Substitutions in a minibinder against a bacterial serine/threonine protein phosphatase

The target was a bacterial serine/threonine protein phosphatase. Its site comprised two main patches of helix and loop, each mixing aromatic and charged side chains.

Target sequence: MSRIHKPKRTLVIGDIHGCLSAFDTLLATVNPQQCDQIVTLGDYIDRGPNSKAIINRLIELHRRGQLVALRGNHELMMLRAREGDRYELYHWLTAGGESTLASYSQTATTKGLASIPDEHWNFLENICVNWWETTSHFFVHANVYPNLPLNQQPERMLFWQKFTNPPPHCSGKTMVCGHTSQKSGQPISIGHAICIDTWVYGRGWLTCLDVVSGRIWQANQTGQLQMAWIDDYYQKYSKRYYRA

Starting 75-residue minibinder: MSKEKKEKLKKKFWKIAFKAIKFVTNLSEKEIEKIVKEGLKEFIKELKKDPDFFDDDDDNIAYFAHKWIKGYAER

Co-folded model of the target and the binder:
């Protein structure tokens, strides 16, 4: 039996935040092939209207063997809220968790937690990973300390540290991350690091990047599309002054 | 970091921490103020260590506040 082999692409998708229309529009245009790897950078839930449906889409991609799904800080907050601690629940709800609960149960109350299927909990807890890497890139939700291996990065960096001129990582690989919403709707590249969180739940876009070609596709919640190249968004890296 | 910016971040921490404790407990406002005052001392220490983590980032102030409050309640 002979198959036509196509070049493998690595297609990275930024923070989705329950934006199902943008996600479906984006994937229809990108048209991933069986040989493609899809990497999603976390923050699938909260703020946007269709968190349940986004998780269902990601589970299906995972079943097809195409998905590496990172965990974002919003997934971490949801998992902690599951454990019943009122401080963890309040933190998640005020960060957008009410919209996630509403997508499962028509209510934004803690009764919505009981409506979340075990399969969705399993996806968030056991299928999502905190980081992933290839020969030339690594993928994290937020950021890293430049002098630590990925498996030693603390929660504060992986999930919470914003994209503010990060220095090159000691691996020499290019970081691709989300988390820090670019309210211009434009991704940012500083050469050794790329952020593709482009604020889809607001007035921005959901971004997909082919990390090899540099091709970008963007879609929004009203079905609009645009395309670009990551090099169009290059900003020169400058080492920061130490401030006493 | 300027004195004015530090005061702005301290006010944000206070507001976030106060609201969180008020939501999850039945403590009086005076009791809540005592707890938040302790947390503010720790926030100031962390702000000196890593001001960029908190600068213009209400979510990261909230992250620290909720983590500290949970640890305080467990003591």
């Amino acid at each position: 039996m002979s198959r036509i082999h196509k070049p493998k692409r690595t297609l990275v998708i930024g923070d989705i935040h329950g934006c199902l229309s943008a996600f479906d529009t984006l994937l229809a245009t990108v048209n991933p092939q069986q040989c493609d790897q899809i990497v999603t950078l976390g923050d699938y839930i909260d703020r946007g209207p269709n968190s349940k449906a986004i998780i269902n889409r990601l589970i299906e991609l995972h079943r097809r063997g195409q998905l590496v799904a990172l965990r974002g800080n919003h997934e971490l907050m949801m998992l902690r809220a599951r454990e019943g601690d009122r401080y963890e629940l309040y933190h998640w709800l005020t960060a957008g968790g009410e919209s996630t609960l509403a997508s499962y149960s028509q209510t934004a109350t803690t009764k919505g937690l009981a409506s979340i299927p075990d399969e969705h909990w399993n996806f968030l807890e056991n299928i999502c990973v905190n980081w992933w890497e290839t020969t030339s890139h690594f993928f994290v939700h937020a950021n890293v300390y430049p002098n630590l291996p990925l498996n030693q990065q603390p929660e504060r960096m992986l999930f919470w540290q914003k994209f503010t001129n990060p220095p090159p990582h000691c691996s020499g690989k290019t970081m691709v991350c989300g988390h820090t919403s670019q309210k211009s709707g434009q991704p940012i590249s500083i050469g050794h690091a790329i952020c593709i969180d482009t604020w889809v739940y607001g007035r921005g876009w959901l971004t997909c990047l082919d990390v090899v070609s540099g091709r970008i596709w963007q879609a929004n919640q009203t079905g609009q599309l645009q395309m670009a190249w990551i090099d169009d968004y290059y900003q020169k890296y400058s080492k920061r002054y130490y401030r006493a | 970091m300027s004195k004015e910016k530090k005061e702005k971040l301290k006010k944000k921490f206070w507001k976030i921490a106060f609201k969180a404790i008020k939501f999850v407990t039945n403590l009086s406002e005076k009791e809540i103020e005592k707890i938040v005052k302790e947390g503010l001392k720790e926030f100031i220490k962390e702000l000196k260590k890593d001001p960029d983590f908190f600068d213009d980032d209400d979510d990261n102030i909230a992250y620290f506040a909720h983590k500290w409050i949970k640890g305080y309640a467990e003591r």

All structures and binding outcomes described here came from computational prediction, and none was measured.

In the starting design, binder helices 1 and 3 covered the patch around target Tyr87, Tyr90 and His91, with binder Lys70 pairing with target Asp85 and Glu88. The patch around target Arg156 and Trp160 met binder loop residues Asp50, Phe53 and Asp55, along with Asn60 and Tyr63 of helix 3.

The first design combined K6L, D50N and N60Q and gave a predicted loss. Binder position 6, in helix 1, had no stable target contact with either side chain. Asn50 still lay against target Arg156 but lacked the aspartate's salt bridge. Gln60 kept the hydrogen bond to the backbone of target Trp160, while its packing shifted from that residue to Lys162. Either interface change could have been responsible.

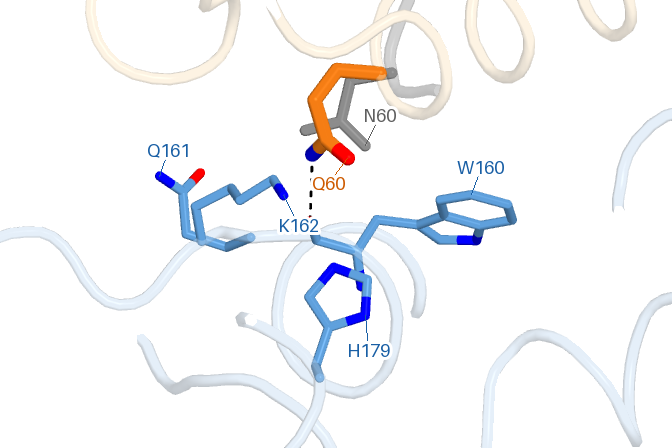
N60Q beside target Trp160, Gln161, Lys162 and His179, with the old side chain in gray, the new one in orange and target residues in blue. Here and below, any dashes link polar atoms that lie close in one sampled model; some don't hold up in repeat predictions, and the text doesn't count them.

Together, D50Q, D52Y and K70Y were predicted to be strongly deleterious. No reliable binding pose emerged, so the new side chains could not be assessed. Binder loop residue Asp52 had only grazed the target, whereas Asp50 and Lys70 had formed salt bridges on separate patches. Removing both of those charges was a plausible cause, although no substitution was isolated.

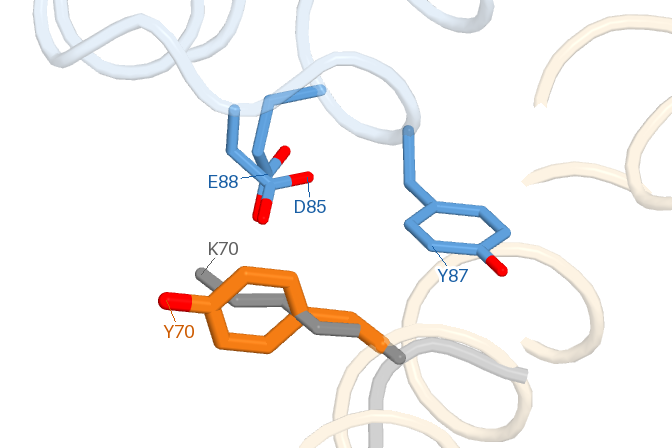
K70Y with target Asp85, Tyr87 and Glu88.

E46D, in binder helix 2, produced a predicted gain. Glu46 had hardly engaged target Arg156, but Asp46 formed a salt bridge with it, and binder Asp50 added a hydrogen bond to target Gln161. As the charge was unchanged, the shorter side chain probably positioned its carboxylate better. This became the best design so far.

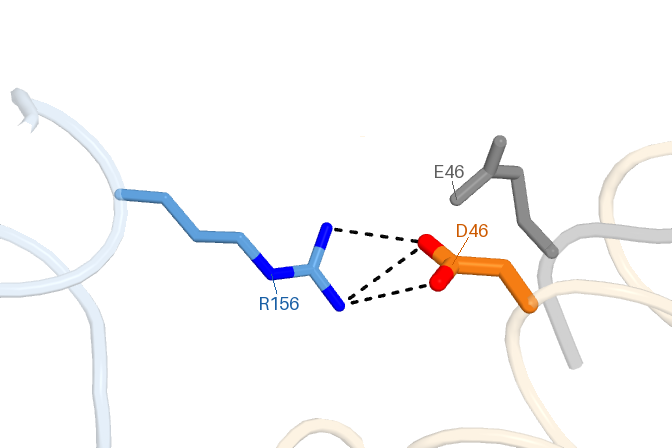
E46D with target Arg156.

Adding G71A in helix 3 was predicted to be beneficial. Neither residue made a lasting target contact, although neighboring binder Lys70 now rested against target Tyr87. Alanine favors helices more than glycine does, so it may have steadied the segment that presents Lys70. G71A was carried forward with E46D.

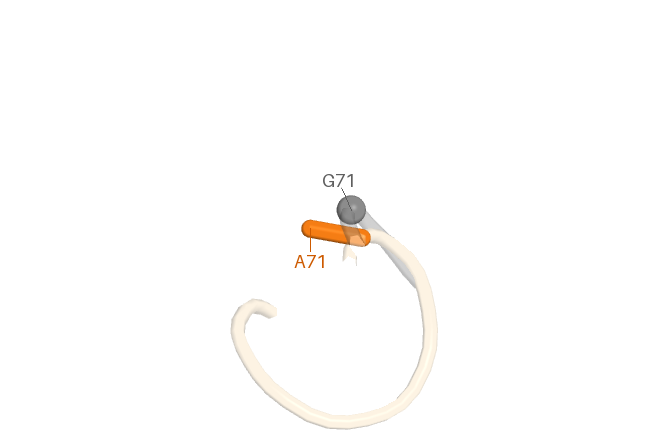
G71A, with no target residue near enough to be drawn.

D55K, in the binder loop, led to a predicted loss relative to this doubly substituted design. Asp55 had lain against target Lys162, whereas Lys55 held no consistent contact, and binder Asp57 met Lys162 instead. Contacts from binder Asp50, Asp52 and Lys70 to target Gln161, Thr164 and Tyr87, respectively, also disappeared. An acidic residue appeared better suited to the vicinity of the target lysine.

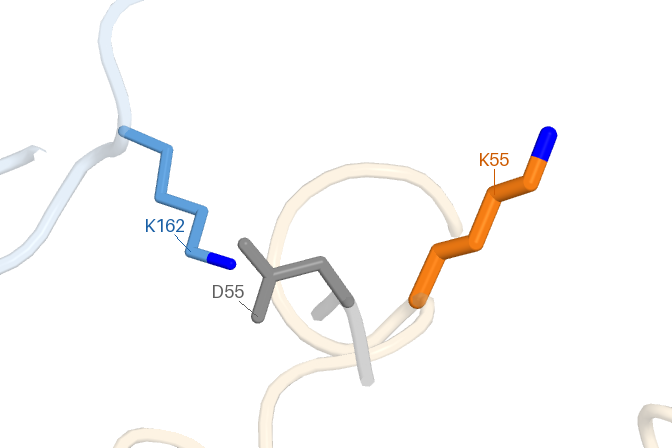
D55K with target Lys162.

D46N was predicted to be deleterious. Replacing the binder's carboxylate with an amide of similar size removed the salt bridge to target Arg156 and left Asn46 without a regular partner. The hydrogen bond from binder Asp50 to target Gln161 went too. Taken with the earlier glutamate, this suggested that position 46 benefited from both the charge and the length of aspartate, which was retained.

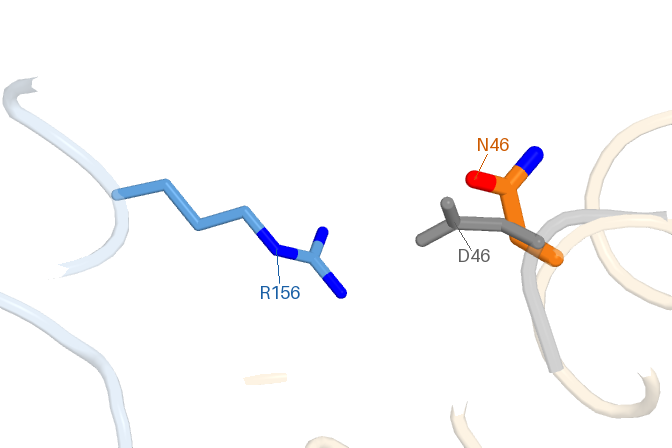
D46N with target Arg156.

In helix 1, V24I was predicted to be neutral. Like valine, isoleucine sat against target Arg86, Tyr87 and Tyr90, but the backbone hydrogen bond to Arg86 was absent, as was the packing of binder Asn60 against target Trp160. The extra carbon reached no new partner, and the substitution was not kept.

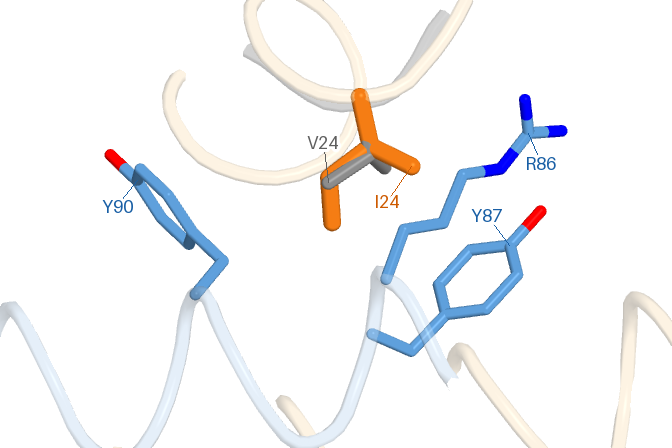
V24I with target Arg86, Tyr87 and Tyr90.

D55I gave a predicted loss. Isoleucine did not maintain the aspartate's contact with target Lys162, which again passed to binder Asp57. The binder loop also lost its links to target Gln161 from Asp50 and to target Thr164 from Asp52, and binder Lys70 lost its salt bridge to target Asp85. Since both a basic and a hydrophobic replacement fared worse, removal of the aspartate was a likelier explanation than charge repulsion alone.

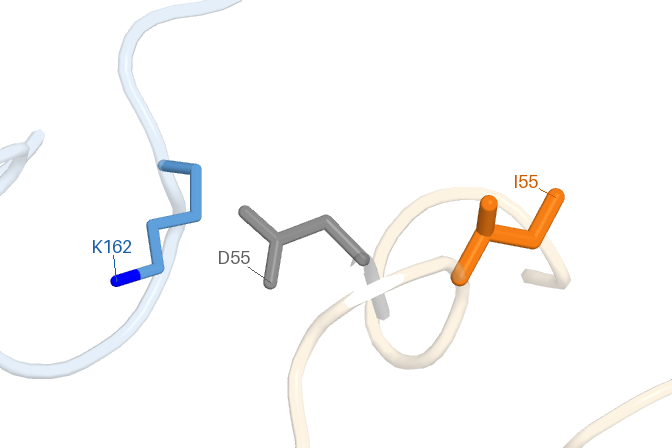
D55I with target Lys162.

For F53A, the outcome was a large predicted loss. The ring of binder Phe53 had nestled against target Arg156, Trp160 and Gln161, while alanine only brushed Arg156 and Gln161. Binder Asp46 and Asp50 both lost their salt bridges to the arginine. The ring therefore seemed to supply packing and also to hold the surrounding polar contacts in place.

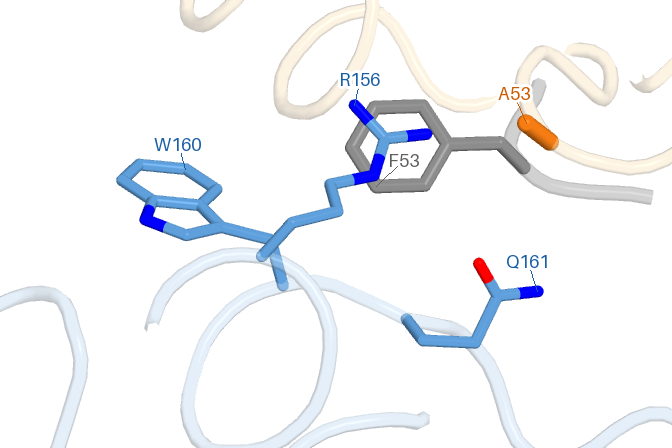
F53A with target Arg156, Trp160 and Gln161.

The loop substitution D50Y was predicted to be deleterious. Tyrosine lay against target Arg156 but made neither the aspartate's salt bridge to it nor the hydrogen bond to target Gln161. Binder Asp52 gained a backbone hydrogen bond to Gln161 while leaving target Thr164. Aromatic packing apparently could not replace the charge pair at this position.

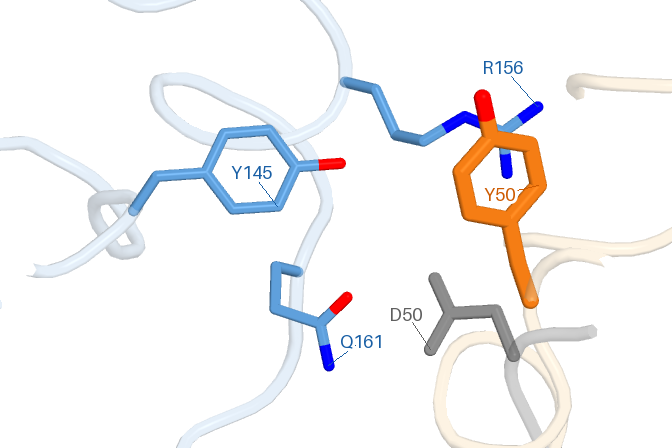
D50Y with target Tyr145, Arg156 and Gln161.

Y63F, in helix 3, resulted in a predicted loss. The ring stayed against target His91 and Trp160, but without the hydroxyl it could not hydrogen-bond to target Glu155. Some packing by binder Asp55, Asn60 and Lys70 also lapsed. The hydroxyl probably helped anchor the helix where it spanned the two patches.

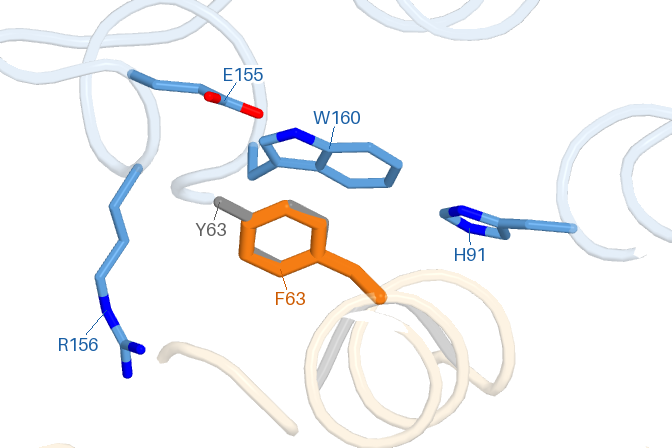
Y63F with target His91, Glu155, Arg156 and Trp160.

F53L was predicted to be strongly deleterious. Whereas phenylalanine had engaged target Arg156, Trp160 and Gln161, the leucine design could not be placed on the target with confidence. Alongside the alanine result, this implied that hydrophobicity alone was insufficient, and that a broad, flat ring better suited the target's arginine and tryptophan.

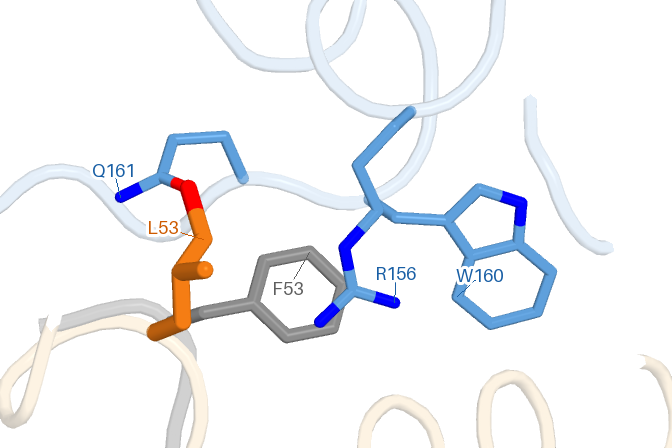
F53L with target Arg156, Trp160 and Gln161.

With K67W in helix 3, predicted binding was essentially unchanged. Binder Lys67 had been close to the like charge of target Arg80, and tryptophan packed against that arginine instead. Binder His66 gained hydrogen bonds to target Glu88 and the Tyr87 backbone but left target Tyr90, while binder Asp55 and Asn60 lost packing. These changes may have offset one another, and Lys67 was retained.

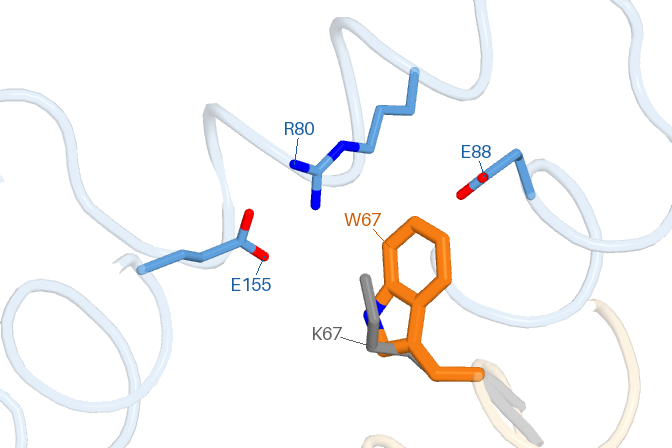
K67W with target Arg80, Glu88 and Glu155.

The combination of F23L, V24N and F53K brought a large predicted loss. It yielded no dependable model of the complex. Binder Phe23 and Val24 had provided nonpolar surface around target Tyr90, and Phe53 had done so around target Trp160, so both patches were altered at once. Earlier results made F53K a likely contributor, but the effects could not be separated.

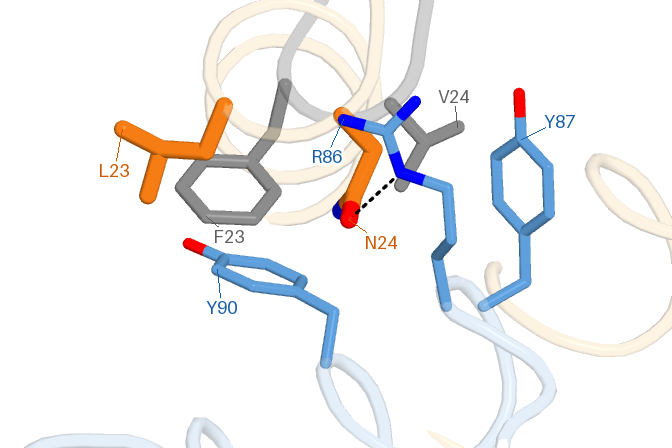
V24N and F23L with target Arg86, Tyr87 and Tyr90.

On its own, K70N was predicted to be strongly deleterious. Binder Lys70 had formed salt bridges with target Asp85 and Glu88 while lying against Tyr87. Asparagine managed only a hydrogen bond to Glu88, and binder Ala73 also lost contact with target Tyr87. A long, positively charged side chain seemed necessary to span the two acids, consistent with the earlier design containing K70Y.

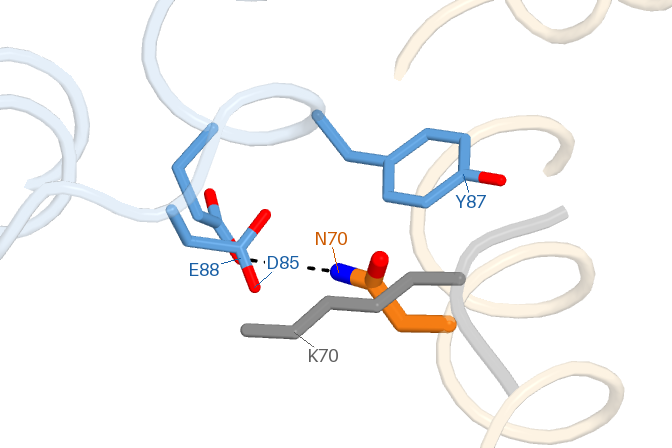
K70N with target Asp85, Tyr87 and Glu88.

A design carrying F23E, D50N and F53L showed a large predicted loss. Binder Glu23 still touched target Tyr90, but Asn50 lost the salt bridge to target Arg156 and the hydrogen bond to Gln161. Binder Leu53 contacted those two residues without reaching target Trp160. F53L alone had already caused a large predicted loss, so the cost of the other two substitutions remained uncertain.

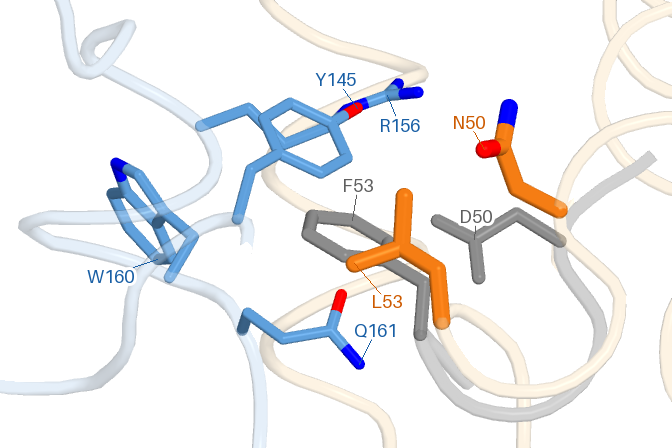
F53L and D50N with target Tyr145, Arg156, Trp160 and Gln161.

V24A, A62G and H66I were jointly predicted to be beneficial. Binder Ala24 stayed against target Arg86 and Tyr87 but gave up Tyr90 and the backbone hydrogen bond to Arg86. Binder Ile66 lay against target Tyr87 and His91, where histidine had met Tyr90 and His91, and position 62 only skimmed His91 before and after. In binder helix 1, Lys19 gained packing with target Tyr90, and Phe23 with target Arg86 and Leu89, although binder Asp55, Asn60 and Tyr63 each lost some. The smaller side chains may have let helix 1 settle closer. None could be credited individually, and all three were kept.

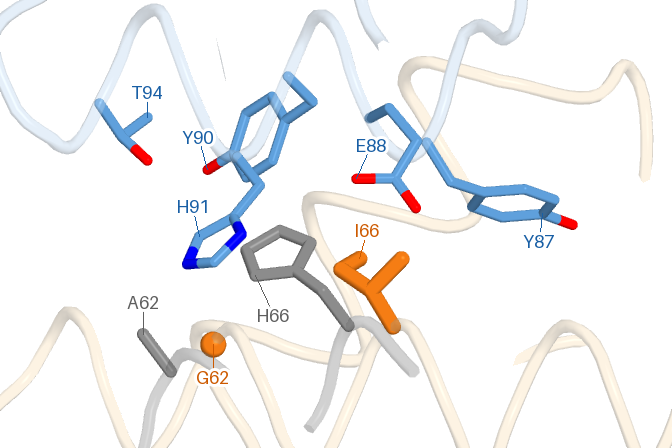
H66I and A62G with target Tyr87, Glu88, Tyr90, His91 and Thr94.

The best design overall carried V24A, E46D, A62G, H66I and G71A. It represented a large predicted gain over the start, and its interface was modelled with confidence.

Final sequence: MSKEKKEKLKKKFWKIAFKAIKFATNLSEKEIEKIVKEGLKEFIKDLKKDPDFFDDDDDNIGYFAIKWIKAYAER

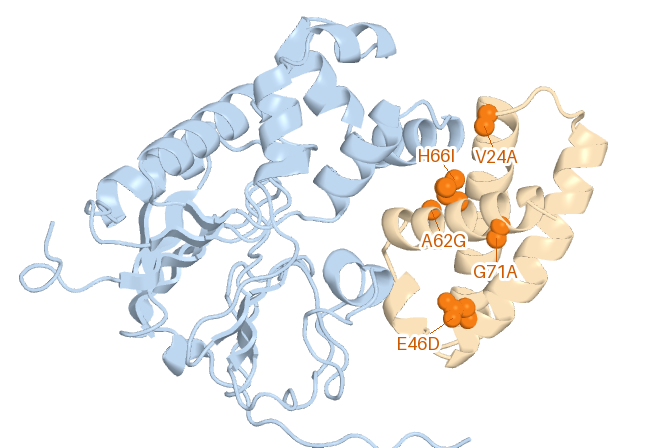
The whole final complex, with the target in pale blue, the binder in pale orange and side chains that differ from the start as orange spheres.

On the patch around target Arg156 and Trp160, the predictions favored phenylalanine at binder position 53, supported by aspartates at 46 and 50 that paired with the arginine. They also favored aspartate at binder position 55, near target Lys162, and tyrosine over phenylalanine at 63, although its hydrogen bond to target Glu155 was not seen in the final complex. On the other patch, they favored lysine at binder position 70 to bridge target Asp85 and Glu88, with helix-promoting alanine at 71. Target Tyr87 and Tyr90 were best matched by a largely nonpolar binder face that included Phe23, with Ala24, Gly62 and Ile66 supported only as a set.

The predictions argued most strongly against replacing the binder's ring at 53 or its lysine at 70, and also against removing the acids at 46, 50 and 55 or the hydroxyl at 63. Added bulk at 24 or 67 offered no predicted advantage.